Client: An arginine on a helix of my target, the predicted N-acetyltransferase YhbS from Halolactibacillus, sits among several side chains of an antibody Fv. What holds the pair together?

The target: MLTDCFRVTTHTLTPDIYIELRNKVAFKPYAYEDVVIALRHTLFSIVIFDGDKPVAIGRVVGDGRIVFFIKDVVIDPDYQRQSLGKMIMNEIDGYIDMVGCDGAYIALMATPGTEGFYEHLGFIQRPNDGLGAGMVKFLHK

The starting Fv: VH: QVQLVQSGAEVKKPGSSVKVSCKASGYNSLRFFMNWVRQAPGQGLEWMGEIYPEFGITYYNEKFKAKATITADKSTSTAYMELSSLRSEDTAVYYCARGSEGSLYLMGYWGQGTTVTVSS VL: DIQMTQSPSSLSASVGDRVTITCRASQDVLIKLNWYQQKPGKAPKLLIYYANKLESGVPSRFSGSGSGTDFTFTISSLQPEDIATYFCQQSSHNGWTFGGGTKVEIK

Here is the predicted structure of the unmutated complex.
Amino acid sequence: MLTDCFRVTTHTLTPDIYIELRNKVAFKPYAYEDVVIALRHTLFSIVIFDGDKPVAIGRVVGDGRIVFFIKDVVIDPDYQRQSLGKMIMNEIDGYIDMVGCDGAYIALMATPGTEGFYEHLGFIQRPNDGLGAGMVKFLHK
Amino acid sequence: QVQLVQSGAEVKKPGSSVKVSCKASGYNSLRFFMNWVRQAPGQGLEWMGEIYPEFGITYYNEKFKAKATITADKSTSTAYMELSSLRSEDTAVYYCARGSEGSLYLMGYWGQGTTVTVSS
Amino acid sequence: DIQMTQSPSSLSASVGDRVTITCRASQDVLIKLNWYQQKPGKAPKLLIYYANKLESGVPSRFSGSGSGTDFTFTISSLQPEDIATYFCQQSSHNGWTFGGGTKVEIK
């Protein structure tokens, strides 16, 4: 059982862990202060530990009822292919099932190559015949 | 061990101000929100606001935003709450509280409380 | 402001009894509802956070349930040391608020 080695925790995502895991996958760094603010306004977070080592994270932002956006699903590269992504998504599904309304809008931006994983979890890939593309804009100051 | 030690009781006249302190012990004490909660005599608890001491990030209960000023001195791991223009209804016990490992953004550790009495 | 209404305001029960306290929020607070115990002259103590999670070191006779607007706190078998006032508190919206409290006494 892979879960015998991993400890799944919720509401435990700290700025240190957030920064550490994102650095391991070379995601854009954010200032520590901005991470403090962002996590203060996060609806739900997950950290998976191997012993005391954080090895996977995820978080949910939104209004807590109608709209949910899944962000920062990050797996330590050394821990790939051990179902950690599925463990994170199971916790997120449980949270949203508890608080979301019927027909709640659940969205994410899949990294390249992960689209099939999310489709098997029930996400609709866009664009398609009935739905336009997802759109992203980056603020520059 | 996380410990929160507050300053001693204060007796104040109406119109004056008071500054309550809360000293945190332990490493990384600056990397948790420190909360302030009041309890008027015979009444329930009211959350007043919080500060993230390392960066001075504050969030206030709007009810108390004009009454209270929350600050921190990161060199001494001490949070402060100053109450201005004191009135008799400001008589209360004032608590500081911060998160624990399992309840990071909540109030798992509490100070002993500081009694502020406002009387003429 | 989100009003938190606790019921009952006080109760008396015998040692060993199951005690149930309810908390209703005036608006949806999701799962961000916490329970505190306060003994006379002491600071509050966090027992339950995020509706149903037990704080470290808290006896398993304490539990919580609910989501949205309706929450329940239960002591499965009341002990003499459980004499206290119990408060719910929402942490979902800025301007976090507490319930009015429930005083628990032993008959």

Consultant: That is target Arg40, which forms a salt bridge with heavy-chain Glu50 and lies against heavy-chain Phe33 and Tyr59. Light-chain CDR-L1 covers another patch, around target Arg65, Tyr95 and Val99. Numbering is sequential along each chain. All structures and binding effects here are predictions, not experimental findings.

Client: Is the variant with heavy-chain Tyr52Phe and light-chain Asp28Trp/Leu30Val a stronger binder than the start?

Consultant: Yes, predicted stronger, so it becomes the incumbent. Light-chain Trp28 trades a salt bridge with target Arg65 for packing against Arg65 and Val99 and a hydrogen bond to the Gly64 backbone. Light-chain Val30 adds target Tyr95, while heavy-chain Phe52 in CDR-H2 keeps target Val36. Heavy-chain Tyr105 shifts its backbone hydrogen bond from target Leu13 to Val36. Extra buried surface may outweigh the lost charge pair, but no substitution earns credit alone.

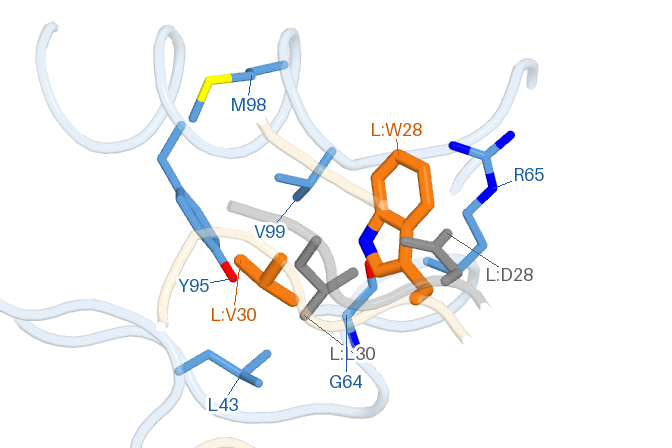
Light-chain Asp28Trp/Leu30Val near target Gly64, Arg65, Tyr95 and Val99, with old side chains gray, new ones orange and target residues blue. Here and below, any dashes link polar atoms that lie close in one sampled model; the description keeps to bonds found in a majority of the models.

Client: True or false: heavy-chain Phe55Met with light-chain Tyr50Arg binds about as well as the incumbent?

Consultant: False; it is predicted to bind far worse. Heavy-chain Phe55 rests against target Tyr32 and Glu33, and light-chain Tyr50 in CDR-L2 against target His11. Both rings go at once, and the variant cannot be placed reliably, so the cause is unclear.

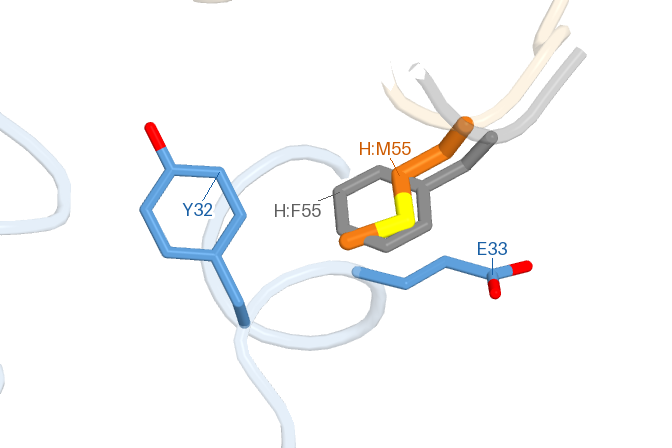
Heavy-chain Phe55Met beside target Tyr32 and Glu33.

Client: Is heavy-chain Arg31Val/Tyr59Pro likely to make the binder stickier?

Consultant: No, it is expected to be far less sticky. In the incumbent, heavy-chain Arg31 in CDR-H1 pairs with target Asp16 and touches Tyr32, while heavy-chain Tyr59 meets target Arg40 and hydrogen-bonds to His41. Valine lacks the charge and proline may distort CDR-H2, though no dependable structure shows this.

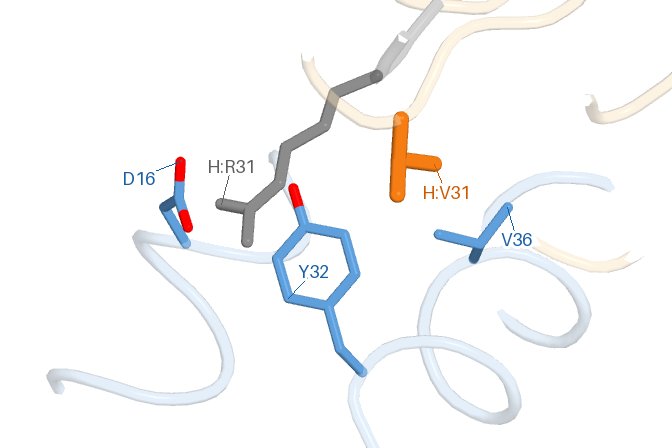
Heavy-chain Arg31Val laid onto the incumbent's pose, near target Asp16, Tyr32 and Val36.

Client: Gain, loss or no change from heavy-chain Arg31Ser/Phe33Ile?

Consultant: A large predicted loss. The step removes both the partner of target Asp16 and the ring covering target Val36 and Arg40. Either could matter; the new contacts are uncertain.

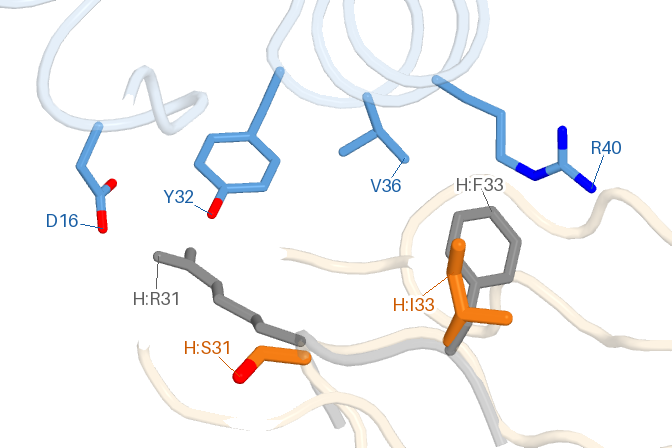
Heavy-chain Arg31Ser/Phe33Ile laid onto the incumbent's pose, near target Asp16, Tyr32, Val36 and Arg40.

Client: How should heavy-chain Arg31Phe/Phe52Tyr rank against the incumbent?

Consultant: Far below it in predicted binding, with no settled pose. Heavy-chain Tyr52 already fits against target Val36 in the starting design, so I suspect the missing arginine, although this step does not isolate it.

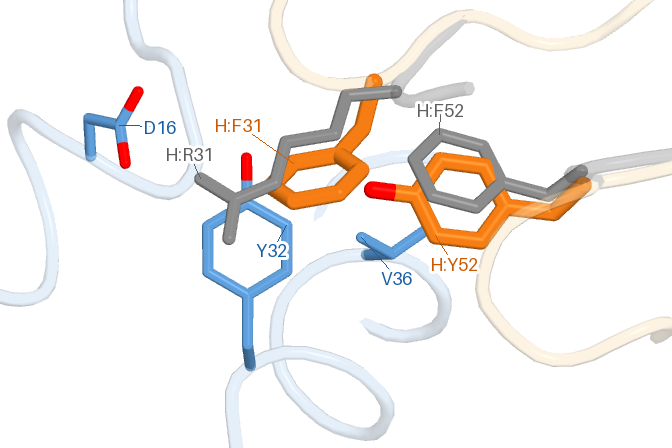
Heavy-chain Arg31Phe/Phe52Tyr laid onto the incumbent's pose, near target Asp16, Tyr32 and Val36.

Client: Is the heavy-chain Phe55Ile variant a stronger binder?

Consultant: No, it is computed to be about equivalent, and the incumbent stays. Isoleucine keeps target Tyr32 and Glu33 and adds Val36, while other contacts come and go. This position apparently does not need a ring.

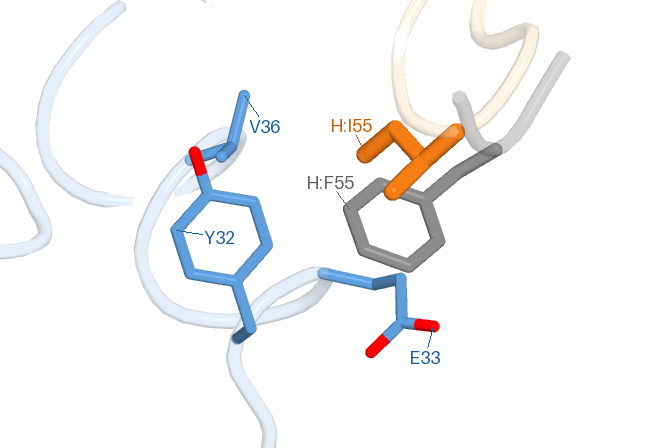
Heavy-chain Phe55Ile with target Tyr32, Glu33 and Val36.

Client: True or false: heavy-chain Phe55Leu with light-chain Tyr50Lys/Trp96Tyr binds about as well as the incumbent?

Consultant: False; modelled binding is far worse. Three aromatic contacts change together: those with target Tyr32 and Glu33, with His11 and, from CDR-L3, with Arg40. Without a trustworthy pose, I cannot apportion the loss.

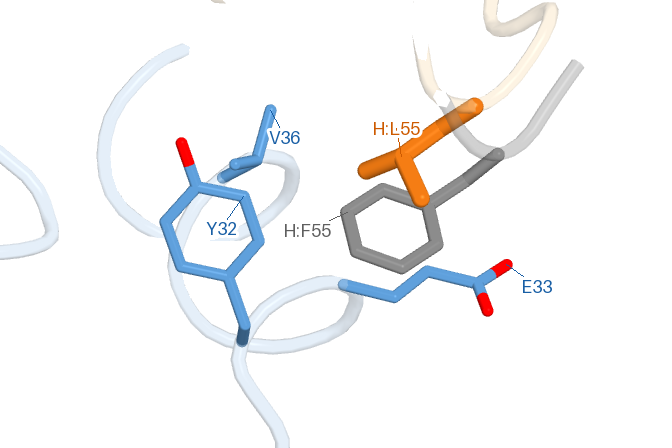
Heavy-chain Phe55Leu with target Tyr32, Glu33 and Val36.

Client: Is heavy-chain Phe52Trp likely to make it stickier?

Consultant: No, far less sticky by prediction. Phenylalanine here sits against target Val36, and the larger indole probably crowds that helix. This is inference, since the variant's placement is unresolved.

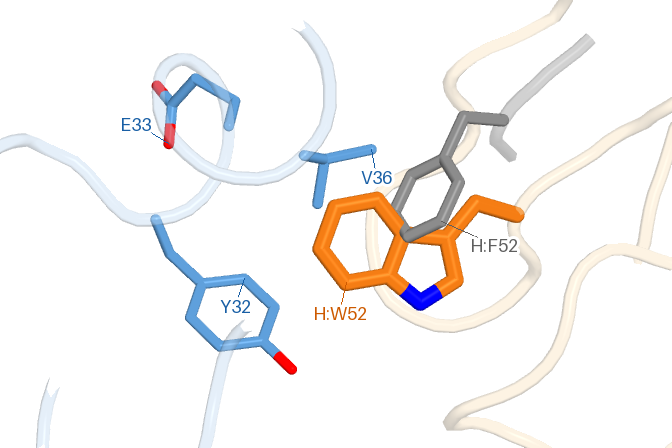
Heavy-chain Phe52Trp near target Tyr32, Glu33 and Val36.

Client: Gain, loss or no change from light-chain Lys53Asn?

Consultant: A predicted gain, and it is carried forward. Both residues hydrogen-bond from CDR-L2 to target Thr10, so the contacts do not explain it. A shorter, neutral side chain may be cheaper to hold in place.

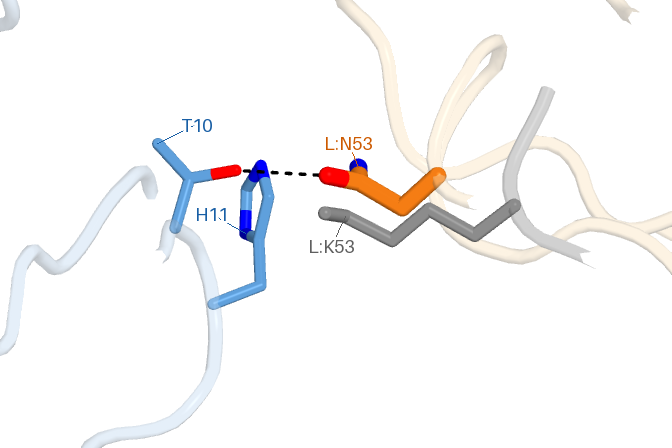
Light-chain Lys53Asn beside target Thr10 and His11.

Client: How should heavy-chain Ser103Asn with light-chain Ile31Thr rank?

Consultant: Far above the incumbent in predicted binding, and it takes over. Light-chain Ile31 touches target His11 and Tyr95; threonine keeps the Tyr95 packing and adds a hydrogen bond to it. In CDR-H3, heavy-chain Asn103 grazes target His11 and Thr12, where serine has no lasting contact. A small polar group plausibly suits the partly polar tyrosine, but either substitution could be responsible.

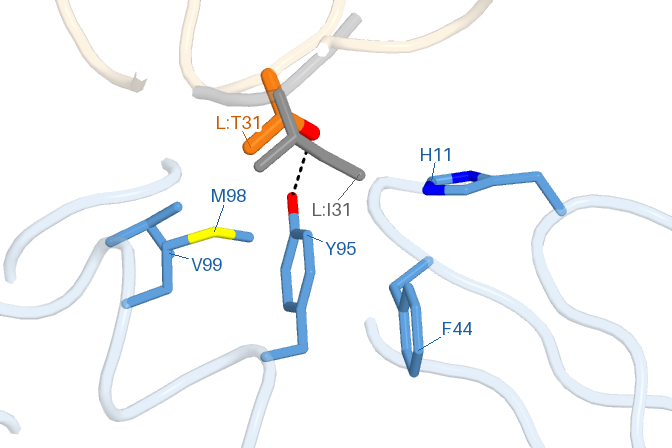
Light-chain Ile31Thr among target His11, Tyr95 and Met98.

Client: True or false: heavy-chain Phe55Leu/Tyr105Asp and the incumbent bind about equally?

Consultant: False; the variant is predicted to bind far worse. Leucine preserves the packing on target Tyr32 and Glu33. Heavy-chain Tyr105, however, hydrogen-bonds to the target Val36 backbone and lies against Leu39 and Arg40, and aspartate keeps none of this. That looks the likelier cause: a negative charge seems no substitute for the ring's reach, even near an arginine.

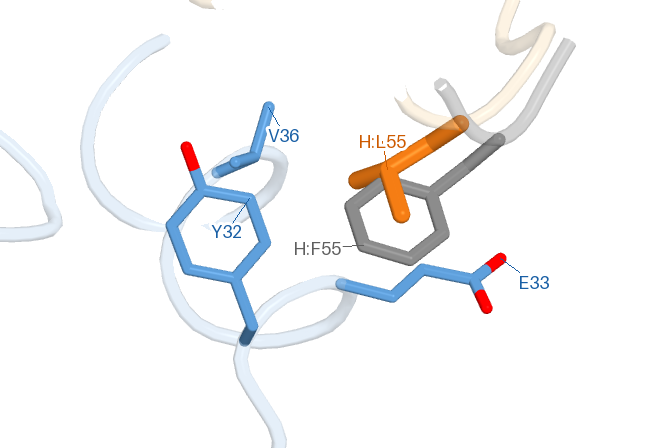
Heavy-chain Phe55Leu beside target Tyr32, Glu33 and Val36.

Client: Is the heavy-chain Glu101Asp/Gly102His variant a stronger binder?

Consultant: Yes, modelled as stronger, making it the incumbent. Either acid only brushes target Thr14, but histidine packs against target Thr12, which glycine hardly reaches. Heavy-chain Tyr105 gains a hydrogen bond to the target Arg40 backbone, while heavy-chain Phe33 loses its contact with that arginine. CDR-H3 may now fit the target loop more closely, though the two substitutions are not separated.

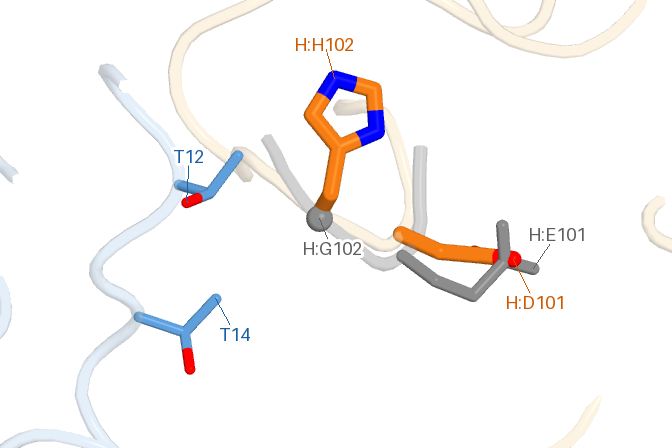
Heavy-chain Glu101Asp/Gly102His beside target Thr12 and Thr14.

Client: Is heavy-chain Asp101Leu with light-chain Tyr50Arg likely to make it stickier?

Consultant: No, it is expected to be less sticky. Leucine still only skims target Thr14. Arginine keeps target His11 and adds a hydrogen bond to the Leu43 backbone, but light-chain Lys32 loses its bond to the target Thr42 backbone, and heavy-chain Ile57 loses target Glu33 and Val36. Those losses may outweigh the new bond.

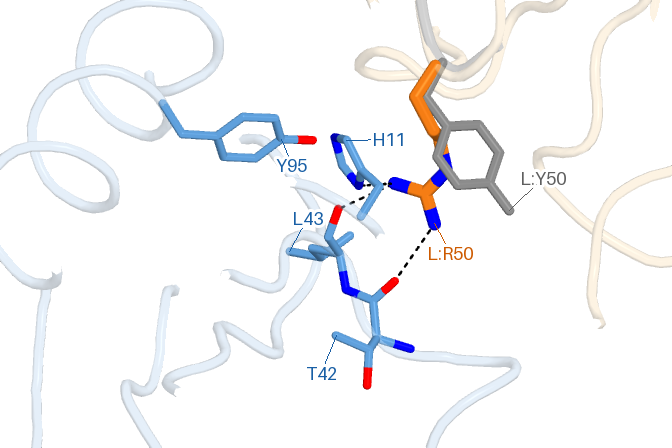
Light-chain Tyr50Arg among target His11, Thr42, Leu43 and Tyr95.

Client: How should heavy-chain Arg31Tyr/Ile57Phe/Tyr105Leu rank?

Consultant: Far below the incumbent, by prediction. Heavy-chain Tyr31 keeps target Tyr32, by now the arginine's only contact, and heavy-chain Phe57 gives up target Val36. Heavy-chain Leu105 still touches target Arg40 but loses Leu39 and both backbone hydrogen bonds. That again points to the CDR-H3 tyrosine without isolating it, and light-chain Thr31 also loses its bond to target Tyr95.

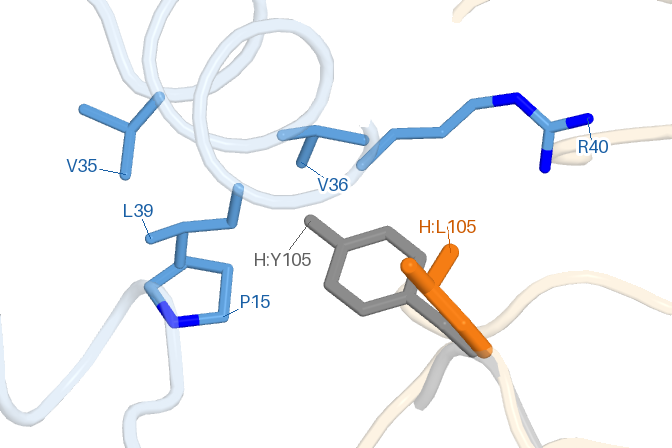
Heavy-chain Tyr105Leu among target Pro15, Val36, Leu39 and Arg40.

Client: Which design comes out best?

Consultant: The one with heavy-chain Tyr52Phe/Glu101Asp/Gly102His/Ser103Asn and light-chain Asp28Trp/Leu30Val/Ile31Thr/Lys53Asn. It is predicted to bind far better than the start, with a confidently modelled interface.

Its sequence: VH: QVQLVQSGAEVKKPGSSVKVSCKASGYNSLRFFMNWVRQAPGQGLEWMGEIFPEFGITYYNEKFKAKATITADKSTSTAYMELSSLRSEDTAVYYCARGSDHNLYLMGYWGQGTTVTVSS VL: DIQMTQSPSSLSASVGDRVTITCRASQWVVTKLNWYQQKPGKAPKLLIYYANNLESGVPSRFSGSGSGTDFTFTISSLQPEDIATYFCQQSSHNGWTFGGGTKVEIK

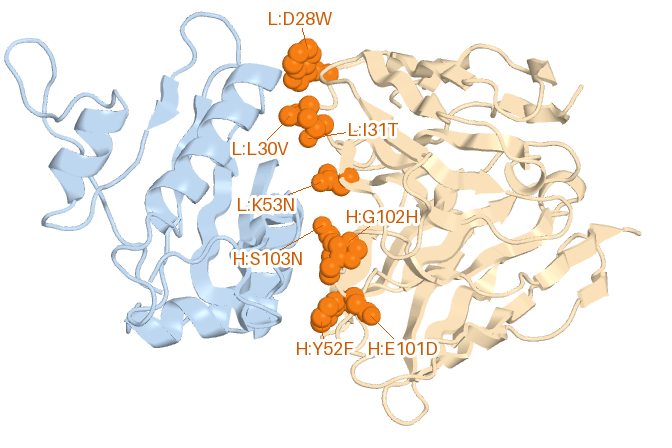
The final complex, with the target pale blue, the binder pale orange and side chains that differ from the start as orange spheres.

Client: What does this target want from a binder?

Consultant: Along the target helix bearing Val36 and Arg40, the predictions favor heavy-chain Glu50 for the salt bridge, heavy-chain Tyr105 for packing and backbone hydrogen bonds, and hydrophobic side chains at heavy-chain 33, 52, 55 and 57. Heavy-chain 55 accepts phenylalanine or isoleucine.

Around target Arg65, Tyr95 and Val99, they favor light-chain Trp28 and Val30 for packing, beside a small hydrogen-bonding Thr31. Along target Thr10 to Thr12, they favor polar residues, namely light-chain Asn53 and heavy-chain His102 and Asn103, with the light-chain Tyr50 ring on target His11. Of the gains, only light-chain Lys53Asn is isolated.

They disfavor tryptophan at heavy-chain 52 and every combination here that replaces heavy-chain Arg31, heavy-chain Tyr105 or light-chain Tyr50. Those three never change alone, and the arginine's salt bridge is absent from the final model, so keeping them is a precaution rather than a demonstrated requirement.